Side-chain changes in an antibody Fv directed at a HicB family antitoxin

Target, a HicB family antitoxin from Verrucomicrobiota: MTRKQIKAQAAHYAKFVEWSDEDQCFIGRCPEIMAGGVHGGDEARVYAELCQAVEEMVGLIHTDGHAMPDPLGKKDFSGKFVLRVEPAMHHRLAAKALAAGESLNSFCVKTLVKA

Starting Fv: VH: EVQLQQSGAELVKPGASVKLSCTASGFSITSSDMHWVKQRPEQGLEWIGRIRSSDGLTKYDPKFQGKATITADTSSNTAYLQLSSLTSEDTAVYYCARLFGYPYWGQGTTLTVSS VL: DIVLTQSQKFMSTSVGDRVSVTCKASQNIDQFLAWYQQKPGQSPKALIYSASNRFSGVPDRFTGSGSGTDFTLTISNVQSEDLAEYFCQQFYSSPYTFGGGTKLEIK

Modelled complex:
């Protein structure tokens, strides 16, 4: 792969940087393609280092002749999944949906949209 | 090819100090955190700590605070683990690892603390 | 500290079988869990990252599943070379703790 192709592939993987109270620093992560995280005190620098690390990982996978992980943005999602909740939570959601005149699914979808 | 080459087995007396080394090839230790892990048959794997060699930023498991000191020499591409005030509880195999991105582990260094 | 519990320390199986190794976290760790294989006399080898993604070069018979607190490594069509100890490690927060390990024996 060329450097341009590596950068294009790496751009598809979701990257995020968050403050960790436990580690007392920023942690940059890209769980679709990498384990662990990049640590540091400067958020922008952590993000830049994370981008470089993802590019290195893309290059390594290609050189080893292995399949590139599919990024979430290119995956097909059915829109169906199982959510397990405590019985008390299930009861409250069902009661709220009934009070709102909605199915449990419809009520939950409206609530999840606010996330 | 990424490799982590660790220093040879050590036999040391209680109360002494030892410094174990881990030399990387195929990548710069400035591009990722270097980790140290202790392994004993009955206690399993224990994470000791990590270093970001680019600025010397370290983090330790509290159990190893005061026992372990992790350092790096970027010019030799080598990470170090120093253990002080050795006791029989420090007898173990010690691994260095790159746990960010694709994980690579060194071959391990056996430390025996014997009176 | 986040405690990872692998409830079965030893498992015995036969070639061709399907086995499942479990790892339970003491708190939510999202998907930030990896699985390792360690053969006798060797250093750990990475199998799974982010709970369910195989590292490149890992056979398809190894699958990871779970999120939050309950995680499973499943080995389908077990082969004789799968004789090893398997353990999990969390990357949610330091210290990056390990599970106690599960030794798989092939009878």
């Amino acid at each position: 792969m060329t450097r341009k192709q590596i950068k294009a592939q790496a751009a598809h993987y979701a990257k995020f940087v968050e403050w960790s109270d436990e580690d007392q620093c920023f942690i940059g992560r890209c769980p679709e393609i990498m384990a662990g995280g990049v640590h540091g005190g400067d958020e922008a620098r952590v993000y830049a280092e994370l981008c470089q690390a993802v590019e290195e990982m893309v290059g390594l996978i290609h050189t080893d002749g292995h399949a590139m992980p599919d990024p979430l943005g290119k995956k097909d999602f059915s829109g169906k999944f199982v959510l397990r909740v405590e019985p008390a939570m299930h009861h409250r959601l069902a009661a709220k949906a009934l009070a709102a005149g909605e199915s449990l699914n419809s009520f939950c979808v409206k609530t999840l949209v606010k996330a | 090819e990424v490799q982590l080459q660790q220093s040879g087995a050590e036999l040391v007396k209680p109360g002494a100090s030892v410094k174990l080394s881990c030399t990387a090839s195929g990548f710069s230790i400035t591009s990722s955190d270097m980790h140290w892990v202790k392994q004993r048959p009955e206690q399993g794997l224990e994470w000791i700590g990590r270093i970001r060699s680019s600025d010397g930023l370290t983090k330790y498991d509290p159990k190893f605070q005061g026992k372990a000191t992790i350092t790096a020499d970027t010019s030799s591409n080598t990470a170090y683990l120093q253990l002080s005030s050795l006791t029989s509880e420090d007898t173990a195999v010690y691994y260095c690892a790159r746990l960010f991105g694709y994980p690579y582990w060194g071959q391990g260094t056996t430390l025996t603390v014997s009176s | 500290d986040i405690v990872l519990t692998q409830s079965q320390k030893f498992m015995s199986t036969s070639v061709g079988d399907r086995v499942s190794v479990t790892c339970k976290a003491s708190q939510n760790i999202d998907q930030f869990l990896a699985w390792y294989q360690q053969k006798p006399g060797q250093s750990p080898k990475a199998l799974i990252y982010s709970a369910s993604n195989r590292f490149s070069g890992v056979p398809d018979r190894f699958t990871g599943s779970g999120s939050g607190t309950d995680f499973t490594l499943t080995i389908s069509n077990v082969q004789s070379e799968d004789l090893a100890e398997y353990f999990c490690q969390q990357f949610y927060s330091s210290p990056y703790t390990f599970g106690g390990g599960t030794k798989l024996e092939i009878k």

The site comprises the target's loops around E22–D23 and P31–G37, the strand residues R29, V38 and H39, and a helical face running from E49 to L60. Antibody residues carry the prefix H: (heavy) or L: (light) and are numbered sequentially along each chain; target residues have no prefix. All structures and binding changes described here are computed predictions, not experimental observations. Each trial modifies the parent sequence, meaning the best design up to that point.

Trial 1 makes the change H:R50M in CDR-H2, where the arginine rests against H39. The change is predicted to leave the complex about as stable as before, and the parent sequence is kept. Methionine makes no lasting contact with the target, which suggests that this contact with H39 contributes little here.

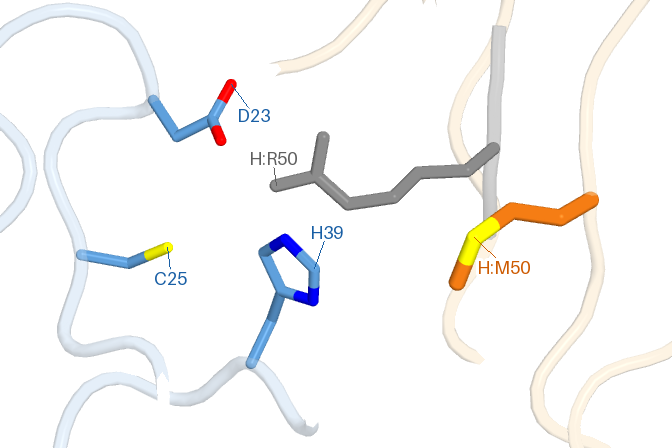
H:R50M beside D23, C25 and H39, with the old side chain in gray, the new one in orange and target residues in blue. Here and below, any dashes link polar atoms that lie close in one sampled model; only those that persist from model to model count as bonds in the text.

Trial 2 introduces H:R52Y/H:Y102E. H:R52, in CDR-H2, hydrogen-bonds to the H39 backbone and forms a salt bridge with E49, while H:Y102, in CDR-H3, lies against M57 and L60. With both changes we see looser predicted binding, and neither is kept. The variant cannot be placed reliably on the target. Losing a salt bridge and putting a charge beside hydrophobic residues could each be costly, but the trial does not separate them.

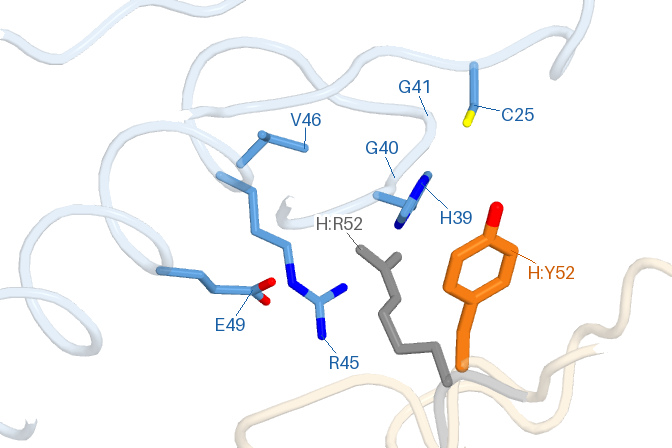
H:R52Y overlaid on the parent's pose, near H39, R45 and E49.

Trial 3 tests L:S50W in CDR-L2, where the serine touches P31 and hydrogen-bonds to its backbone. The variant is predicted to be a much weaker binder than the parent sequence and is dropped. Its binding mode is uncertain, but an indole probably cannot fit where a small hydroxyl meets the target's main chain.

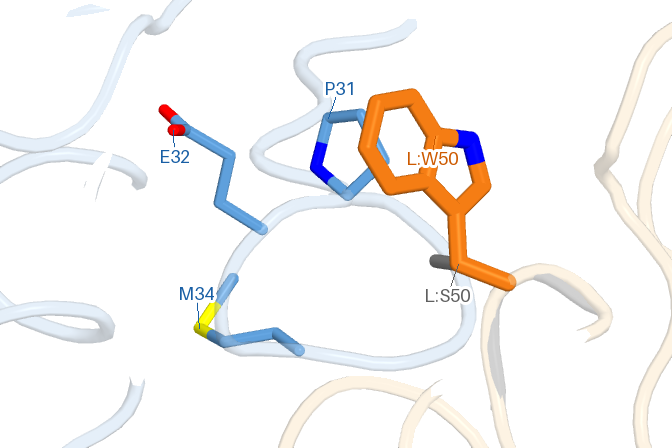
L:S50W overlaid on the parent's pose, near P31, E32 and M34.

Trial 4 introduces H:G101R in CDR-H3, at a glycine that only grazes M34, A35 and M57. Carrying this change, the Fv is predicted to bind far worse, so the parent sequence stands. No dependable arrangement of the complex emerges. A long, charged side chain likely finds too little room in these largely nonpolar surroundings.

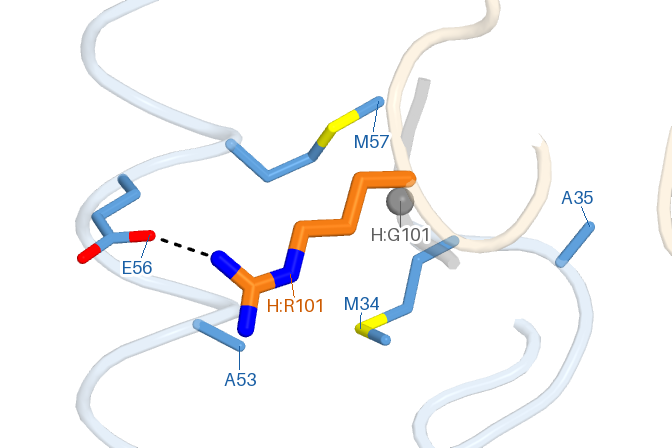
H:G101R among M34, A35, E56 and M57.

Trial 5 makes the change H:R52K, replacing the arginine that bonds to E49 and the H39 backbone. Versus the parent sequence, the variant is predicted to bind far better, and it becomes the new parent. Lysine keeps both interactions. In addition, H:D33 now lies against H39 and bonds to its backbone, and H:L57 reaches G40. The slimmer cation may let its neighbors settle closer to the target while still pairing with E49.

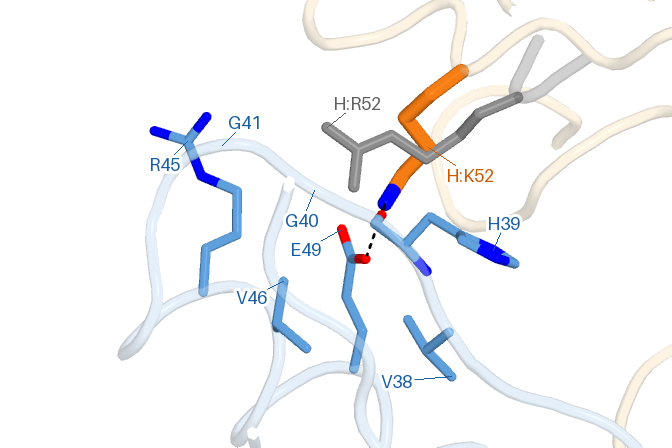
H:R52K with H39, G40, R45 and E49.

Trial 6 tests H:Y104L in CDR-H3, where the tyrosine only brushes L60. Predicted recognition of the target is poorer, and the change is discarded. Leucine has no persistent target contact. L:S93 and L:S94 gain hydrogen bonds to E22 and D23, but H:D33 loses its new contacts with H39, and H:P103 leaves A35. The tyrosine may therefore matter mainly by supporting the shape of its loop.

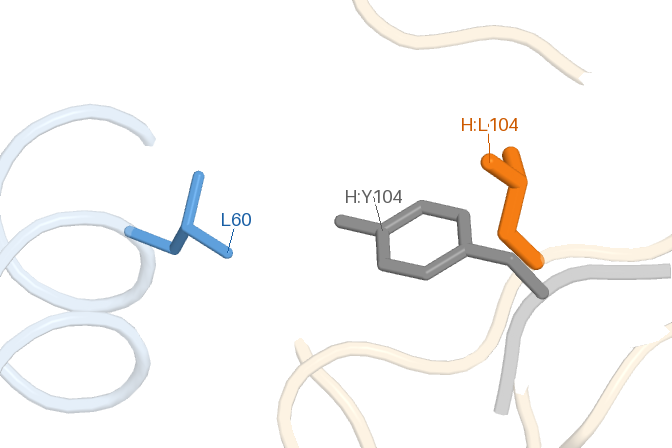
H:Y104L near L60.

Trial 7 introduces L:F91W in CDR-L3. The phenylalanine sits against G36, and its backbone hydrogen-bonds to R29. The change is predicted to stabilize the complex and is carried forward. Tryptophan preserves both contacts. Elsewhere, H:K59 gains a salt bridge with E22 and L:Y49 a bond to the I33 backbone, while contacts of H:Y102 with M57, L:S56 with H66 and L:S93 with E22 lapse. A broader ring plausibly covers the exposed main chain at G36 more fully.

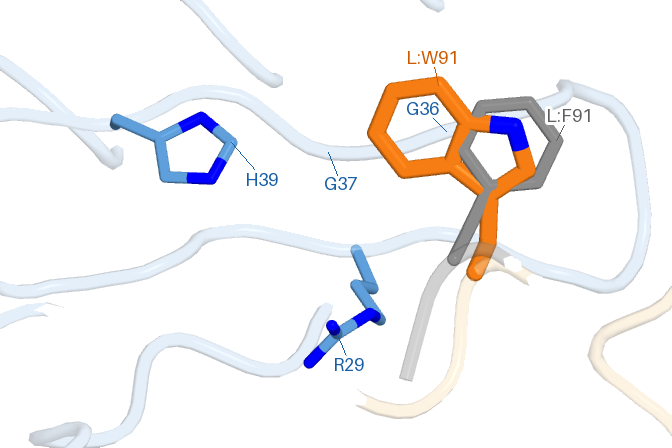
L:F91W with R29, G36, G37 and H39.

Trial 8 applies H:K52R, restoring arginine in place of the lysine that engages E49 and the H39 backbone. The model shows much looser binding, and lysine is retained. Arginine makes the same bonds and even adds contact with H39 and G40, but its charge lies near R45, and H:D55 loses its bond to the G41 backbone. Crowding and repulsion may outweigh the added contact, consistent with trial 5.

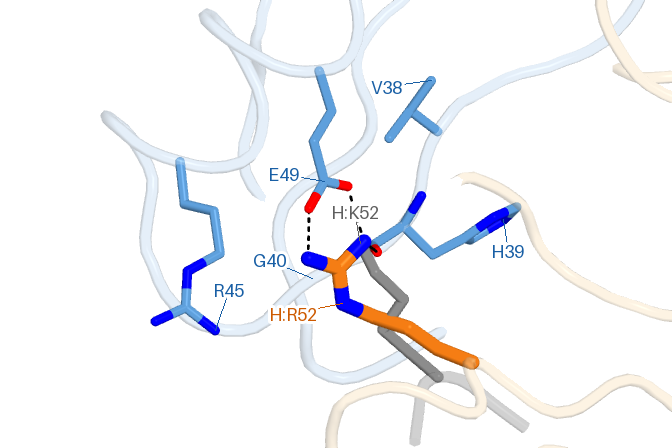
H:K52R with H39, G40, R45 and E49.

Trial 9 combines H:D55E/H:F100Q. H:D55, in CDR-H2, hydrogen-bonds to the G41 backbone, and H:F100, in CDR-H3, contacts M34, G36, G37, V38 and A53. The variant is predicted to be the stronger binder and becomes the parent sequence. Glutamate keeps the G41 bond and also lies against G40, whereas glutamine retains only V38. H:L57 gains contact with C25 and H:K59 with D23, while L:Y49 loses its I33 bond. Glutamate's longer reach may help, or the phenyl ring may have been a poor fit; neither change can be credited alone.

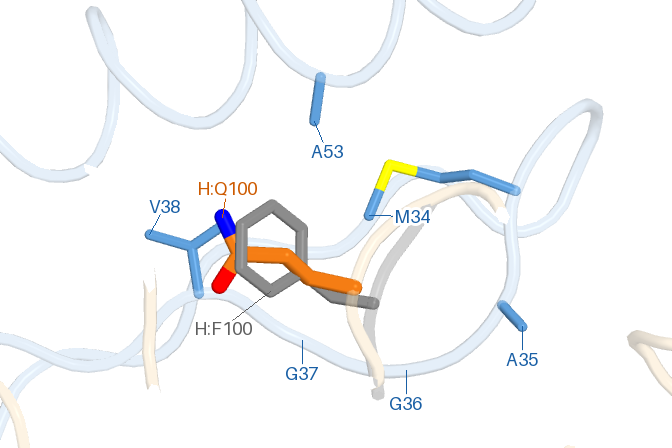
H:F100Q among M34, G36, G37, V38 and A53.

Trial 10 introduces H:E55T/H:G101L. The glutamate contacts G40 and G41, and the glycine now forms a main-chain hydrogen bond with A35. With these changes the Fv is expected to bind far worse, and both are rejected. The model finds no trustworthy placement for it. Crowding at position 101 would agree with trial 4, although the shorter threonine may also fail to reach G41.

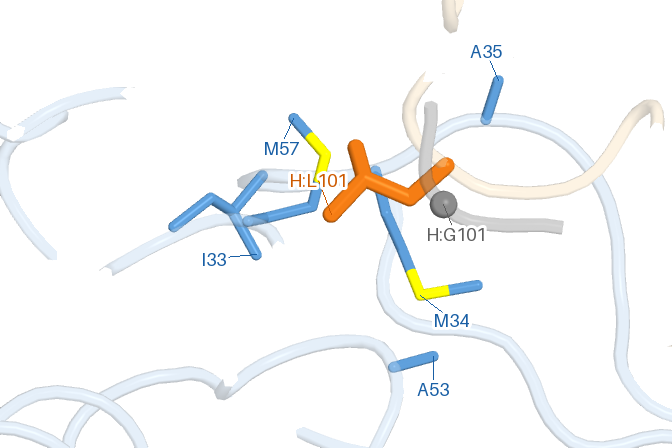
H:G101L overlaid on the parent's pose, near M34, A35, A53 and M57.

Trial 11 tests H:G101S alone, at the same glycine that bonds to the A35 backbone. Versus the parent sequence, it is predicted to bind worse and is not adopted. Serine touches A53 and M57 and hydrogen-bonds to E56, but the main-chain bond to A35 is gone, as are contacts of L:F55 with A35 and H:K59 with D23. Even a small side chain seems to disturb the close approach that glycine allows.

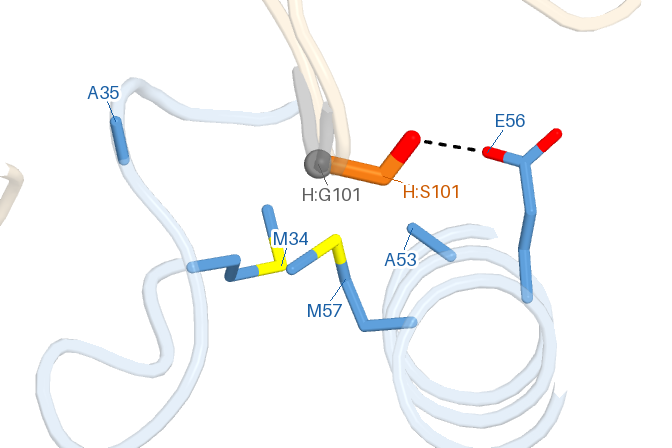
H:G101S with A35, A53, E56 and M57.

Trial 12 makes the change H:D33N in CDR-H1, where the aspartate lies against H39 and bonds to both its side chain and its backbone. Predicted recognition is about equal to that of the parent sequence, which is kept. Asparagine holds on to all but the side-chain bond. H:K52 loses its bond to H39, while H:P103 gains contact with A35 and L:Y96 a bond to D23. These shifts may cancel, and the negative charge appears dispensable.

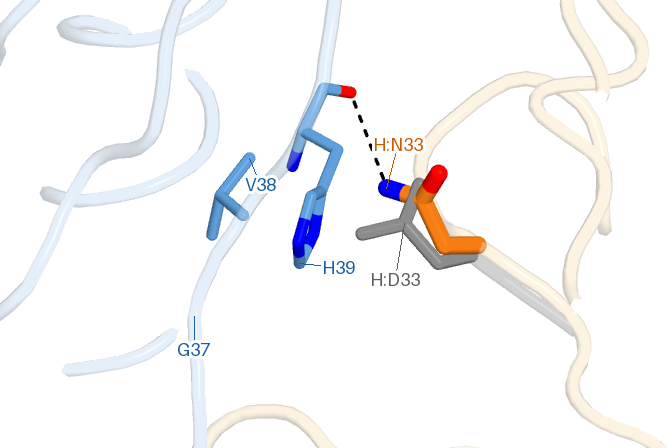
H:D33N with G37, V38 and H39.

Trial 13 tests L:Y92N in CDR-L3, a position that hydrogen-bonds to R29 through its backbone. The computed stability of the complex is essentially unchanged, and tyrosine stays. Asparagine makes the same bond, which presumably depends little on the side chain.

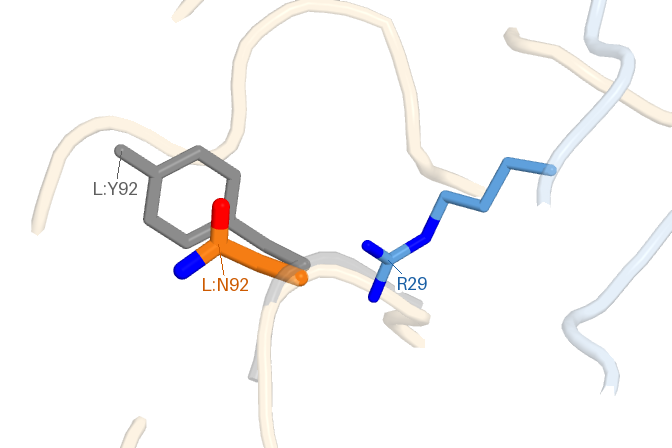
L:Y92N beside R29.

Trial 14 introduces L:S94N in CDR-L3, where the serine hydrogen-bonds to D23. Predicted binding holds steady, so the parent sequence is retained. Asparagine touches D23 without bonding to it, and L:W91 gains contact with A35. The H:K59–E22 salt bridge and the L:W91–R29 and L:Y96–H39 hydrogen bonds disappear. The contacts do not explain why these losses cost so little.

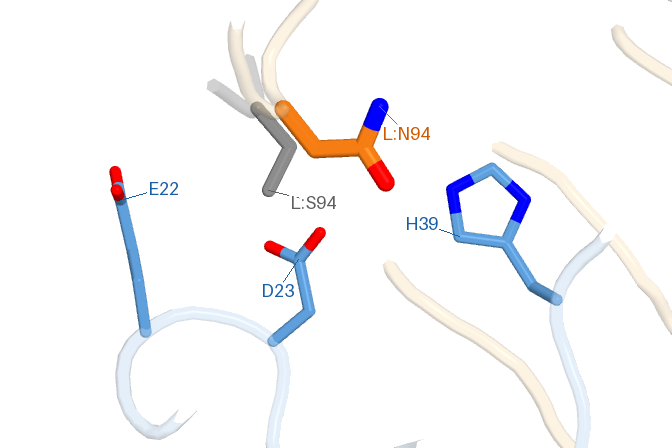
L:S94N with E22, D23 and H39.

Trial 15 makes the change H:K59L in CDR-H2. The lysine forms a salt bridge with E22, bonds to its backbone and touches D23. The variant is predicted to be the weaker binder and is set aside. Leucine keeps only the D23 contact, and new contacts from L:S93 to E22 and L:Y96 to D23 evidently do not compensate. This acidic loop likely prefers a cationic hydrogen-bond donor, though trial 14 suggests that the salt bridge alone is not decisive.

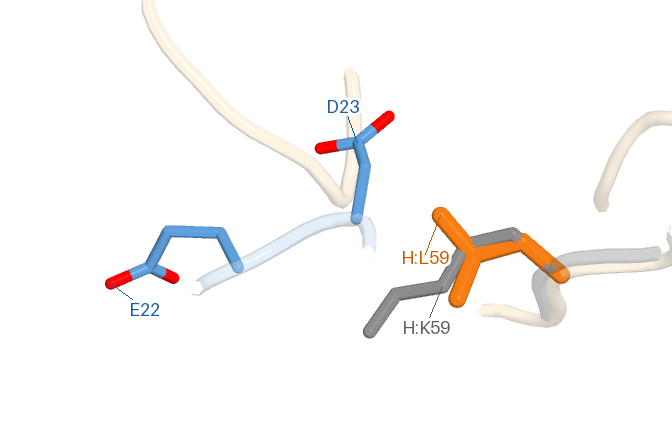
H:K59L beside E22 and D23.

The best design overall is that of trial 9, carrying H:R52K/H:D55E/H:F100Q/L:F91W. It is predicted to bind far better than the starting Fv, and its interface is modelled with confidence.

Final Fv: VH: EVQLQQSGAELVKPGASVKLSCTASGFSITSSDMHWVKQRPEQGLEWIGRIKSSEGLTKYDPKFQGKATITADTSSNTAYLQLSSLTSEDTAVYYCARLQGYPYWGQGTTLTVSS VL: DIVLTQSQKFMSTSVGDRVSVTCKASQNIDQFLAWYQQKPGQSPKALIYSASNRFSGVPDRFTGSGSGTDFTLTISNVQSEDLAEYFCQQWYSSPYTFGGGTKLEIK

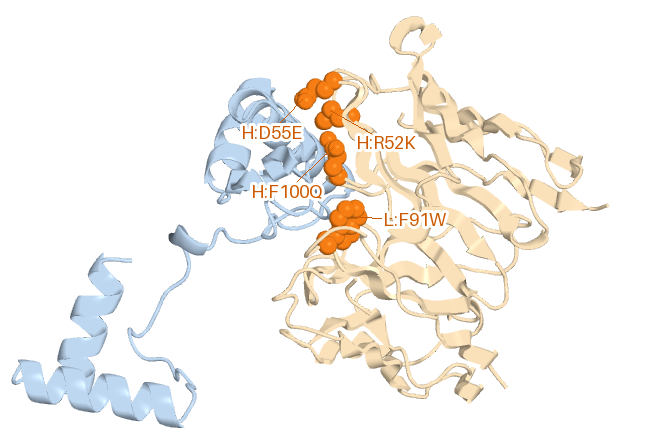
The final complex, with the target in pale blue, the Fv in pale orange and side chains that differ from the start as orange spheres.

The predictions favor a binder that fits closely against the target's main chain from P31 to G41, with positive charges facing the acidic residues on either side. They favor lysine at H:52 for E49 and H39, lysine at H:59 for E22, glycine at H:101 against A35, a small serine at L:50 against P31, and tryptophan at L:91 over G36. Glutamate at H:55 and glutamine at H:100 are supported only as a pair. Tyrosine is preferred to leucine at H:104 despite its marginal contact. The final model also places L:Y49 along E32–A35 and H:R98 against E56, though neither was varied. H:33, H:50, L:92 and L:94 each tolerate the substitution tried, without predicted gain. The changes to avoid are a side chain at H:101, bulk at L:50, arginine at H:52 near R45, and a nonpolar residue at H:59.